Fitting an antibody to a PIN domain protein

A binding site that mixes greasy side chains with exposed backbone poses two chemical problems at once. Nonpolar surface needs a close-fitting cover, while polar groups that lose their water need new hydrogen-bond partners. Our target, a PIN domain-containing protein from the Patescibacteria group, presents such a mixture across its helices and loops. The binder is an antibody Fv. Every structure and binding outcome here is computed rather than measured.

Target sequence: MRIFVDSDVVVSSFLSQLGAAHFLLSITSIQIFISSLSKKGLETVIKRLGIGSDMLTTLIKNNLEVAILSESLSEIKESFKQYVLDENDAHILAGAKAAKANFLITYNVKDFKIEKIKQDLGILALTPGNFLQYLRSIE

Starting Fv: VH: QVQLVQSGAEVKKPGSSVKVSCKASGYTITDDNIHWVRQAPGQGLEWIGVILPLYDKTAYNQKFKGRATITADKSTSTAYMELSSLRSEDTAVYYCARAGFFSGEDFYGLDVWGQGTLVTVSS VL: QIQLTQSPSSLSASVGDRVTITCSASSSVLYMYWYQQKPGKAPKAWIYKTSNLESGVPSRFSGSGSGTDYTLTISSLQPEDFATYYCQQVRGDIYTFGGGTKVEIK

Structure prediction before any mutation:
């Protein structure tokens, strides 16, 4: 099982160890991805929030895989803008597709055209909590 | 119809302990985090701590660590907060509140609050 | 440890006035949360993730801000809006509240 996590999920895991994002990112039986572009954005966000850069480095080393995005931002927007309300979020779908993800995990599900994503890409968009609940249901 | 219903008001002597209950109805207590917040008369809100019942995990405001104990009974869908070594400055209304774990897009917000339990500490 | 400073601590305004309450964080936060509390009642969730109104909150309320500076605005104050408003954030599992802003109707 392969999941791609939006940057808001990663940031949320640093804000609380008692939240769904934290527990999701600690699961070792699934492959959890971010993109190379998401990694760069996260480095900027955590610096602004005063979160230690070692926390992100450690999380990536131990729990995440990085899917490489080699396309330009304009190429990504052209290919994926149809799946999002804001074309600046198009890279999230590009990352999920590059990771061959079964699931896209985000707190901002409403920002995505979830039926079109499911139909065209076979990817299910869920919140961290809903994904953990799904995992419990298949045990 | 999601509700948190707390136990009744208590009067306690200094040095004793109090245990306030918070019963969840309309949902399963293991679906969310339960927080405890207090408010002394005429004062603001002060966070005490949180429990995630599903994994038996807790976190506490350092001010209350060693005196506050937060627990949950999954079978009765009830959370508890026990505060020991009571002093007069512990006189407050004690609230329980939930934050979504499974059910919310926003698990950091305290979206449902109990009615509050007045604890009066006097000799 | 992030501290939240609300201002003003109290205010009086007339029905129909525009009211702005500020919440300043000691360092950058991701989101701000707001609660309304009426005398003798529990707080109610009011605004979540900085700008999203909870269900049933009138559209005259709005939230905004980023980084360290956040606001709650009432565009046209109504008699039922007199209350104390609290901001809240979380970092490292530690929840902190602002000191509150009491809004009184003249």
């Amino acid at each position: 099982m392969r999941i791609f996590v939006d940057s808001d999920v990663v940031v949320s895991s640093f804000l609380s160890q008692l939240g769904a994002a934290h527990f999701l990112l600690s699961i070792t039986s699934i492959q959890i991805f971010i993109s190379s572009l998401s990694k760069k954005g996260l480095e900027t966000v955590i610096k602004r929030l005063g979160i230690g850069s070692d926390m992100l480095t450690t999380l990536i080393k131990n729990n995440l895989e990085v899917a490489i995005l080699s396309e330009s931002l304009s190429e990504i927007k052209e290919s994926f803008k149809q799946y999002v309300l804001d074309e600046n979020d198009a890279h999230i779908l590009a990352g999920a597709k590059a990771a061959k993800a079964n699931f896209l995990i985000t707190y901002n599900v409403k920002d995505f055209k979830i039926e079109k994503i499911k139909q065209d890409l076979g990817i299910l968009a869920l919140t961290p909590g809903n994904f953990l609940q799904y995992l419990r249901s298949i045990e | 119809q999601v509700q948190l219903v707390q136990s009744g008001a208590e009067v306690k002597k200094p040095g004793s302990s109090v245990k306030v209950s918070c019963k969840a109805s309309g949902y399963t207590i293991t679906d969310d985090n339960i927080h405890w917040v207090r408010q002394a008369p005429g004062q603001g809100l002060e966070w005490i701590g949180v429990i995630l019942p599903l994994y038996d995990k807790t976190a506490y405001n350092q001010k209350f660590k060693g005196r506050a104990t937060i627990t949950a009974d999954k079978s009765t869908s009830t959370a508890y907060m026990e505060l020991s070594s009571l002093r007069s400055e512990d006189t407050a209304v004690y609230y329980c509140a939930r934050a979504g774990f499974f059910s919310g897009e926003d698990f950091y917000g305290l979206d449902v609050w109990g009615q509050g339990t007045l604890v009066t500490v006097s000799s | 440890q992030i501290q939240l400073t609300q201002s003003p601590s109290s205010l009086s305004a007339s029905v129909g006035d525009r009211v702005t309450i500020t919440c300043s964080a000691s360092s950058s936060v991701l989101y701000m949360y707001w609660y309304q509390q009426k005398p003798g009642k529990a707080p109610k969730a009011w605004i979540y993730k900085t700008s999203n109104l909870e269900s049933g909150v009138p559209s005259r309320f709005s939230g905004s801000g980023s980084g360290t500076d956040y606001t709650l605005t009432i565009s046209s104050l109504q008699p039922e809006d007199f209350a104390t408003y609290y901001c809240q954030q979380v970092r490292g599992d530690i929840y902190t509240f602002g000191g509150g802003t009491k809004v009184e109707i003249k």

The prefixes H: and L: mark the antibody's heavy and light chains, and residues without a prefix belong to the target. Numbering is sequential along each chain. Each variant is built on, and compared with, the best design so far, which we call the reference.

We begin with H:E105G in CDR-H3, where the glutamate only grazes Y107, V109 and T127. Predicted binding trails that of the reference by a wide margin. The variant cannot be placed reliably on the target, and such faint contacts do not explain so large a loss. Glycine may make the loop too flexible to hold its binding shape.

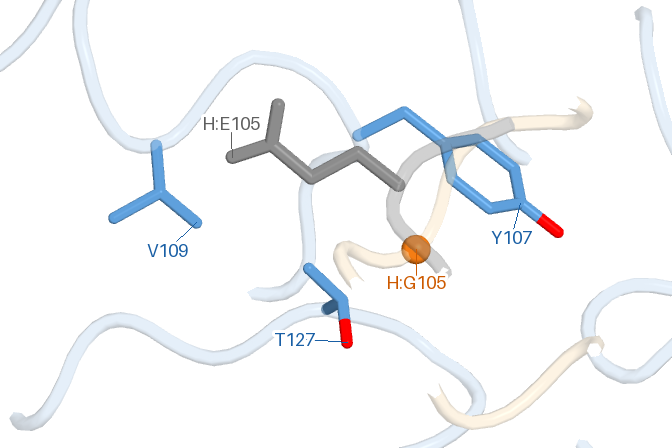
H:E105G is laid onto the reference pose near Y107, V109 and T127, with the old side chain gray, the new residue orange and the target's residues blue. Here and below, any dashes link polar atoms that lie close in one sampled model; only those that persist from model to model count as bonds in the text.

L:L30D puts aspartate in place of a CDR-L1 leucine that rests against L15. The interface is predicted to bind far worse, and no dependable complex emerges. A likely reason is that a carboxylate pays heavily to shed water beside a leucine, which offers it no polar partner.

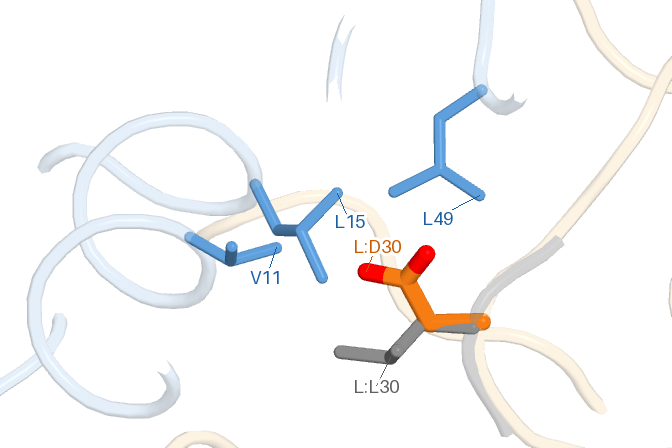
L:L30D is laid onto the reference pose beside V11, L15 and L49.

H:E105L replaces the glutamate that skims Y107, V109 and T127 with leucine. The computed consequence for complex formation is little or none, so the reference stands. Leucine just brushes Y107. The charge appears dispensable, which supports the idea that glycine's problem lies in the backbone.

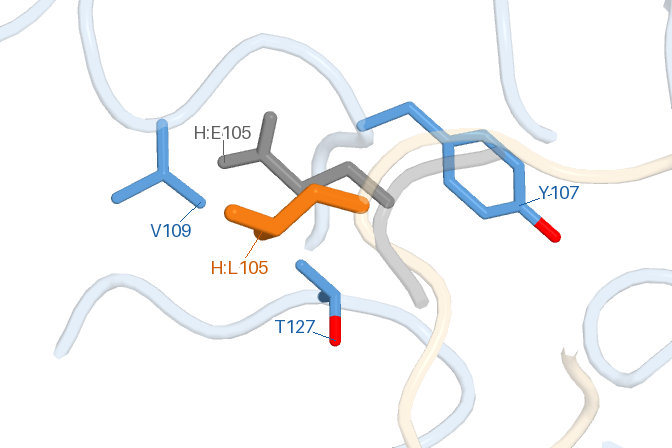
H:E105L is shown with Y107, V109 and T127.

In CDR-L3, L:R91Y replaces an arginine that hydrogen-bonds to the backbone of L49. The change is predicted to help greatly, and this variant becomes the reference. Tyrosine bonds to the backbone of both L49 and G50 and lies against L15 and L49, while L:S28 gains packing against R48. The tyrosine probably meets both needs of this patch, with a ring for the leucines and a hydroxyl for the backbone.

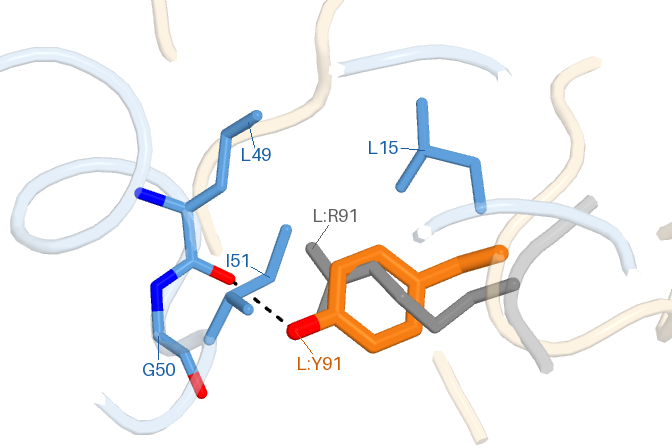
L:R91Y is shown with L15, L49, G50 and I51.

H:K57L alters a CDR-H2 lysine that leans on L18. Modelled binding falls far behind that of the reference. No trustworthy pose results, so the contacts offer no explanation. Perhaps lysine's slender chain covers L18 while its charge stays in water, an arrangement that branched leucine cannot copy.

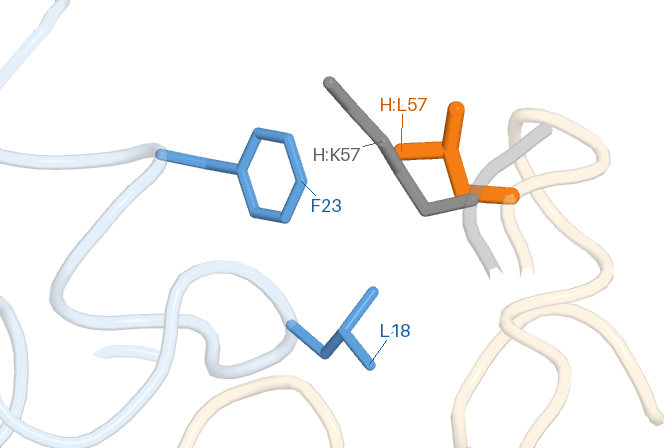
H:K57L is laid onto the reference pose near L18 and F23.

H:F107R exchanges a CDR-H3 phenylalanine, in contact with the target's Y107, for arginine. This interface is expected to bind worse. Arginine still reaches Y107, and it adds both packing and a hydrogen bond with S12. The cost of partly burying a charge plausibly outweighs what the new bond returns.

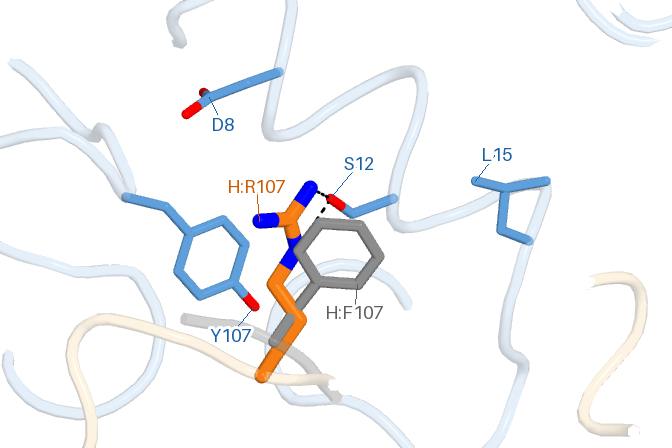
H:F107R is shown with D8, S12, L15 and Y107.

Now consider L:D93S in CDR-L3. The aspartate lies along S16, Q17 and L18 and hydrogen-bonds to S16 and the Q17 backbone, while its own backbone pairs with that of L15. The prediction is neither a gain nor a loss, and we keep aspartate. Serine retains the bonds to the L15 and Q17 backbone and gives up the rest, suggesting that these bonds are the important part.

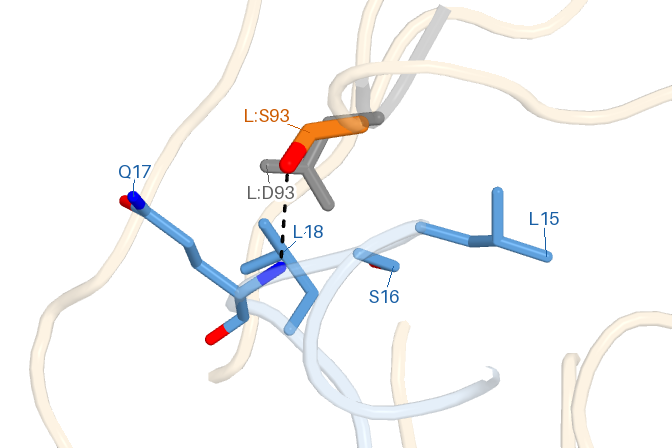
L:D93S is shown with L15, S16, Q17 and L18.

L:L30Y enlarges the CDR-L1 leucine, which in the current reference touches V11 and L15. The change seems to help predicted binding, and it is carried forward. Tyrosine keeps those neighbours and extends to D8, V45 and L49. Together with the aspartate result, this suggests a largely nonpolar hollow that leucine fills only in part.

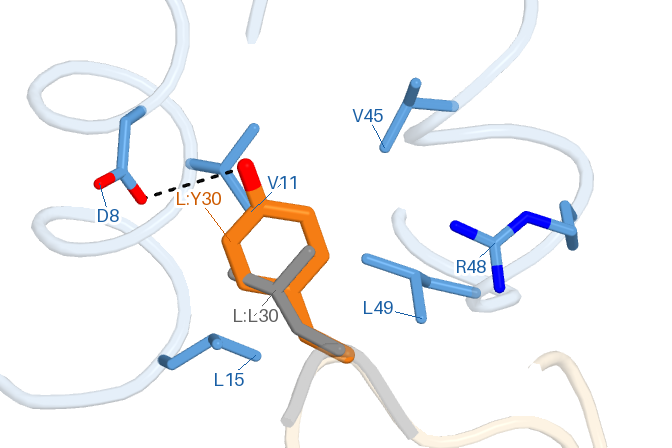
L:L30Y is shown with D8, V11, L15, V45, R48 and L49.

H:N33L/F107L/Y108F combines mutations in CDR-H1 and CDR-H3. In the reference, H:N33 bonds to the L18 backbone, H:F107 now sits against S16 and G19, and H:Y108 touches S12 and L15 while bonding to the S12 backbone. Computed binding surpasses that of the reference, so all three mutations are kept. H:L33 rests on L18, H:L107 on G19 and Y107, and H:F108 on S12, L15 and S16, although H:V50 and H:F101 lose touch with L18. Nonpolar fit may be worth more here than the lost hydrogen bonds, but no single mutation can take the credit.

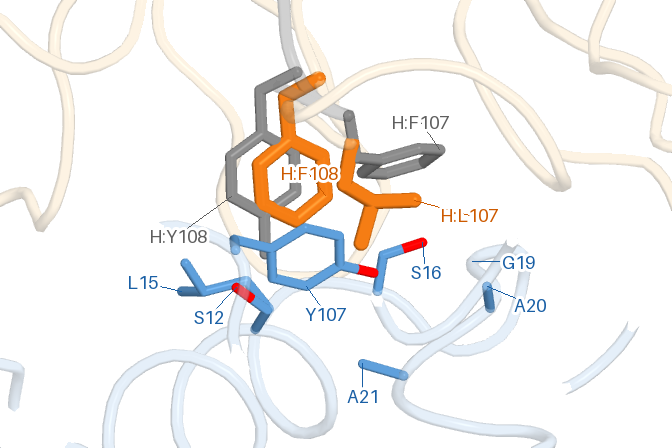
H:F107L/Y108F is shown with S12, L15, S16, G19, A20, A21 and Y107.

L:D93V puts valine where aspartate hydrogen-bonds to S16 and to the backbone of L15 and Q17. The modelled interface binds worse. Valine preserves the backbone pairing with L15 and touches S16 and L18, but its side chain cannot hydrogen-bond. Since serine gives up the S16 bond at no apparent cost, the missing bond to Q17 is the likelier cause.

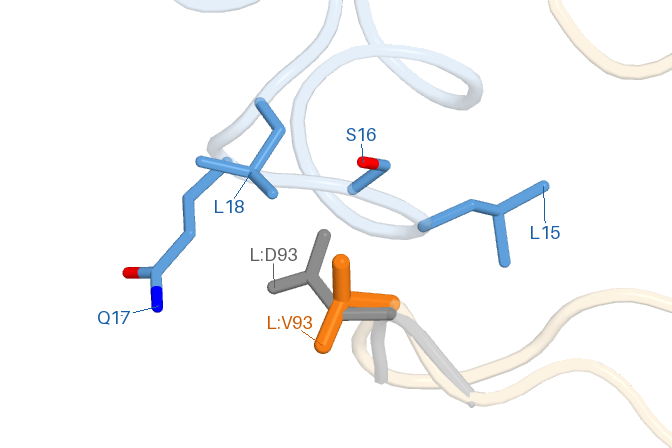
L:D93V is shown with L15, S16, Q17 and L18.

L:Y30L/V90L/Y91R restores two starting residues and lengthens a valine that scarcely reaches L15. Beforehand, L:Y30 covers V11, L15, V45 and L49, and L:Y91 touches L15, L49 and I51 while bonding to the L49 and G50 backbone. The predicted consequence is a large loss. L:L30 reaches only V11 and L15, and L:L90 makes only glancing contact. L:R91 keeps the backbone bonds but packs against L15 alone. Elsewhere, H:F108 parts from L15 and L:S28 from R48. Because the bonds at L:91 survive, lost nonpolar coverage is the probable explanation, though this variant cannot divide the blame.

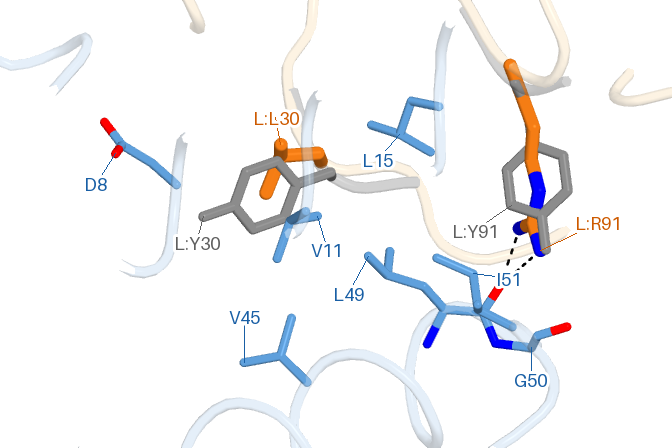
L:Y30L/Y91R is shown with D8, V11, L15, V45, L49, G50 and I51.

H:F108P substitutes proline for the ring that lies over S12, L15 and S16. The change seems to hurt computed binding. Proline makes no lasting contact, and the surrounding contacts shift. H:D106 engages S12 and Y107 and H:F101 regains L18, but H:F102 leaves L132, H:L107 leaves G19 and H:K57 leaves F23. Both the missing ring and proline's restricted backbone may contribute.

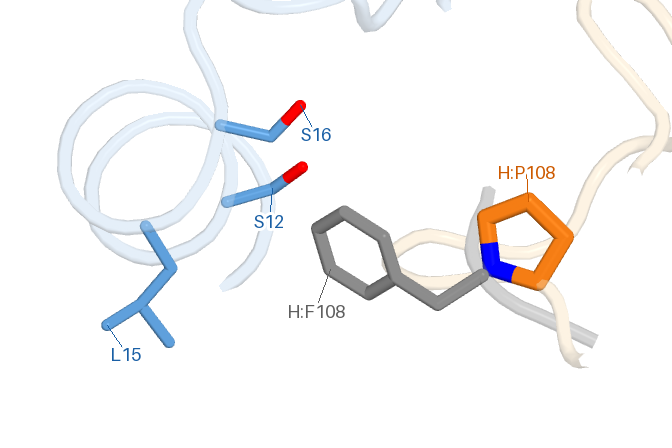
H:F108P is shown with S12, L15 and S16.

H:A59M lengthens a CDR-H2 alanine at the fringe of L18. Predicted binding resembles that of the reference, which stays in place. Methionine is no more engaged than alanine, although H:F101 and L:D93 pick up contact with L18 and L:S28 bonds to the R48 backbone. The added bulk presumably lies outside the interface.

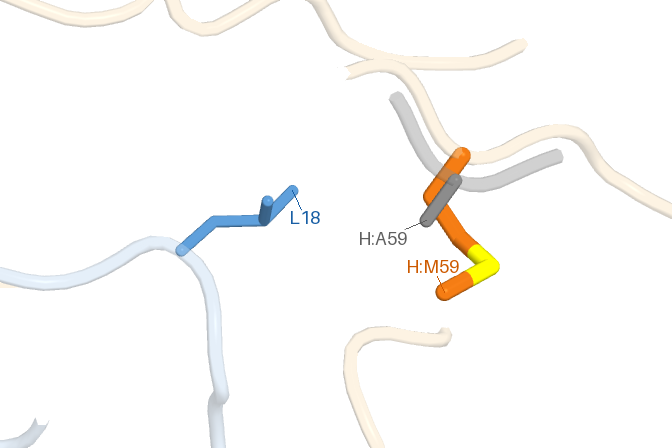
H:A59M is shown with L18.

H:L52W/H:Y55L/L:D93M alters both chains. In CDR-H2, H:L52 touches L18 and F23 and H:Y55 touches F23, while L:D93 makes its hydrogen bonds to L15, S16 and Q17. The interface is expected to bind far worse. With no reliable structure of the complex, the mutations cannot be judged separately. Tryptophan might crowd the site, leucine might cover F23 less well, and methionine, like valine, is a poor partner for the Q17 backbone.

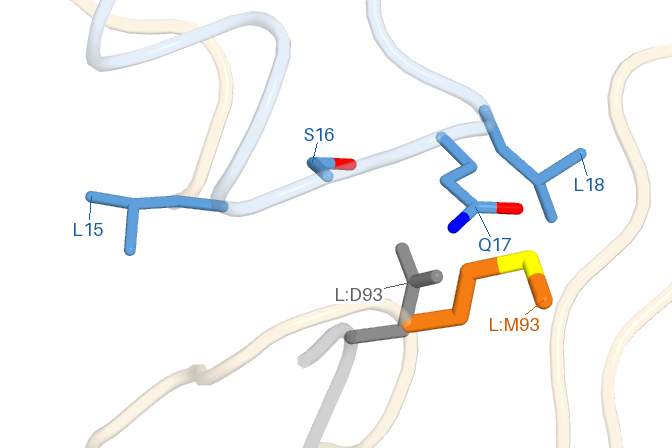
L:D93M is shown with L15, S16, Q17 and L18.

In H:E105I/H:F108M/L:Y30L, the outgoing glutamate now lies against K110, the phenylalanine against S12, L15 and S16, and the tyrosine against V11, L15, V45 and L49. The computed result for complex formation is a loss. Isoleucine finds no consistent partner, methionine misses S16, and leucine misses V45 and L49. New contacts from H:F101 to L18, and from L:D93 to Q17 and L18, apparently do not compensate. The earlier comparison at L:30 makes that mutation a likely contributor, but the shares of the other two are unknown.

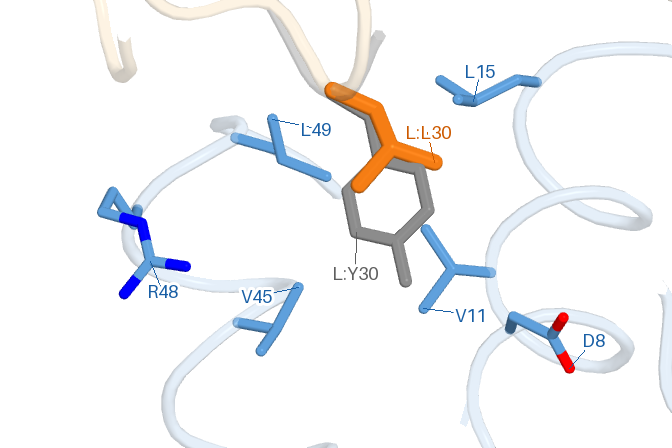
L:Y30L is shown with D8, V11, L15, V45, R48 and L49.

L:S28E introduces a negative charge where a CDR-L1 serine meets R48 and L49. The change seems to do little to predicted binding and is not retained. Glutamate keeps both contacts and forms a salt bridge with R48. Such a pair probably earns back only about what it costs in lost hydration and side-chain freedom.

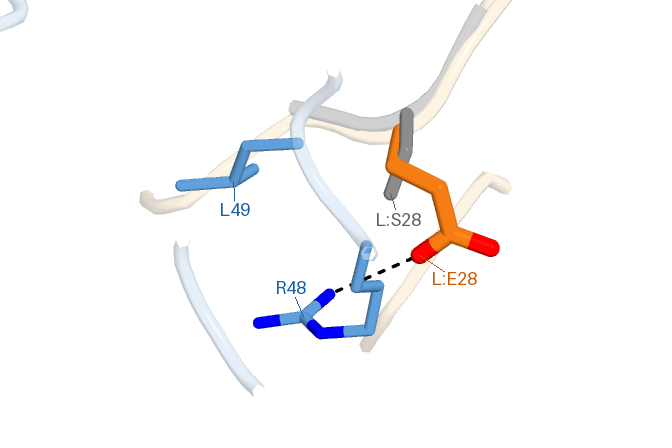
L:S28E is shown with R48 and L49.

L:V90L, now on its own, extends the CDR-L3 valine that lightly brushes L15. Modelled binding is much like that of the reference, so valine stays. Leucine only skims L15 and S16, while L:D93 gains contact with L18 and L:Y91 loses its bond to G50. This points to the two tyrosine replacements as the source of the large predicted loss in L:Y30L/V90L/Y91R.

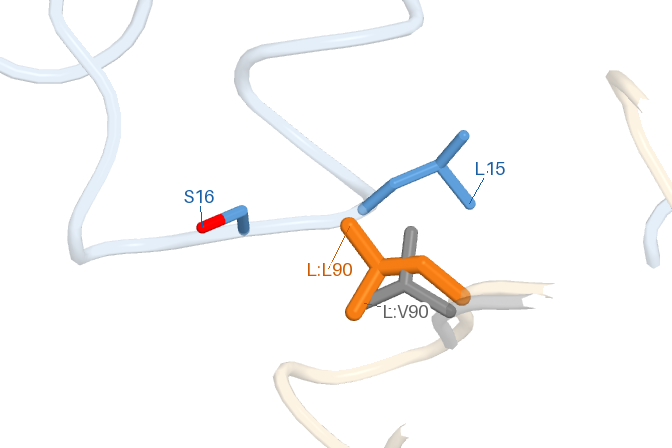
L:V90L is shown with L15 and S16.

The best design of the series carries H:N33L/F107L/Y108F and L:L30Y/R91Y. It is predicted to bind far better than the start, and its interface is modelled with confidence.

Final Fv: VH: QVQLVQSGAEVKKPGSSVKVSCKASGYTITDDLIHWVRQAPGQGLEWIGVILPLYDKTAYNQKFKGRATITADKSTSTAYMELSSLRSEDTAVYYCARAGFFSGEDLFGLDVWGQGTLVTVSS VL: QIQLTQSPSSLSASVGDRVTITCSASSSVYYMYWYQQKPGKAPKAWIYKTSNLESGVPSRFSGSGSGTDYTLTISSLQPEDFATYYCQQVYGDIYTFGGGTKVEIK

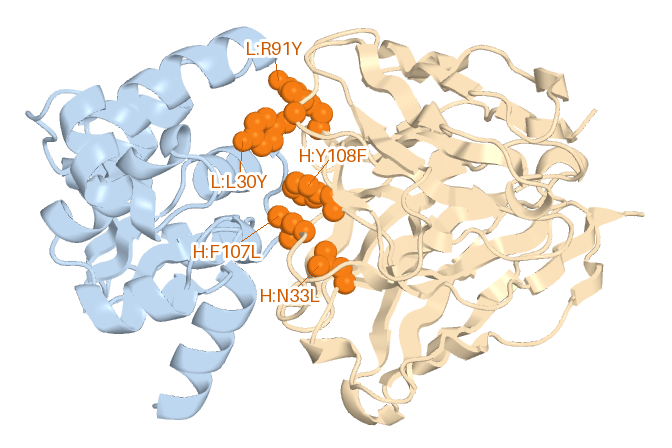
The whole final complex is shown with the target pale blue, the binder pale orange and the side chains that differ from the start as orange spheres.

What, then, does this target want? The predictions favor broad aromatic coverage of V11, L15, V45, L49 and I51, supplied by tyrosines at L:30 and L:91, with the latter also bonding to target backbone. At L:93 they favor a small polar residue, aspartate or serine, that can bond to the Q17 backbone. In the heavy chain they favor the nonpolar set H:L33, H:L107 and H:F108, taken together. H:L52, H:Y55 and H:K57 cover the L18 and F23 patch, H:F101 and H:F102 extend the cover toward L132, and L:Y48, L:K49 and L:N52 hydrogen-bond around N108 and K110, though of these only H:K57 is tested alone.

The predictions argue against aspartate at L:30, arginine at L:91 or H:107, valine at L:93, leucine at H:57, glycine at H:105 and proline at H:108. They give no clear reward for extra bulk at H:59 or L:90, or for a salt bridge from L:28. Overall, they favor covering the target's nonpolar side chains closely, keeping a polar partner for the Q17 backbone and avoiding residues likely to unsettle CDR-H3.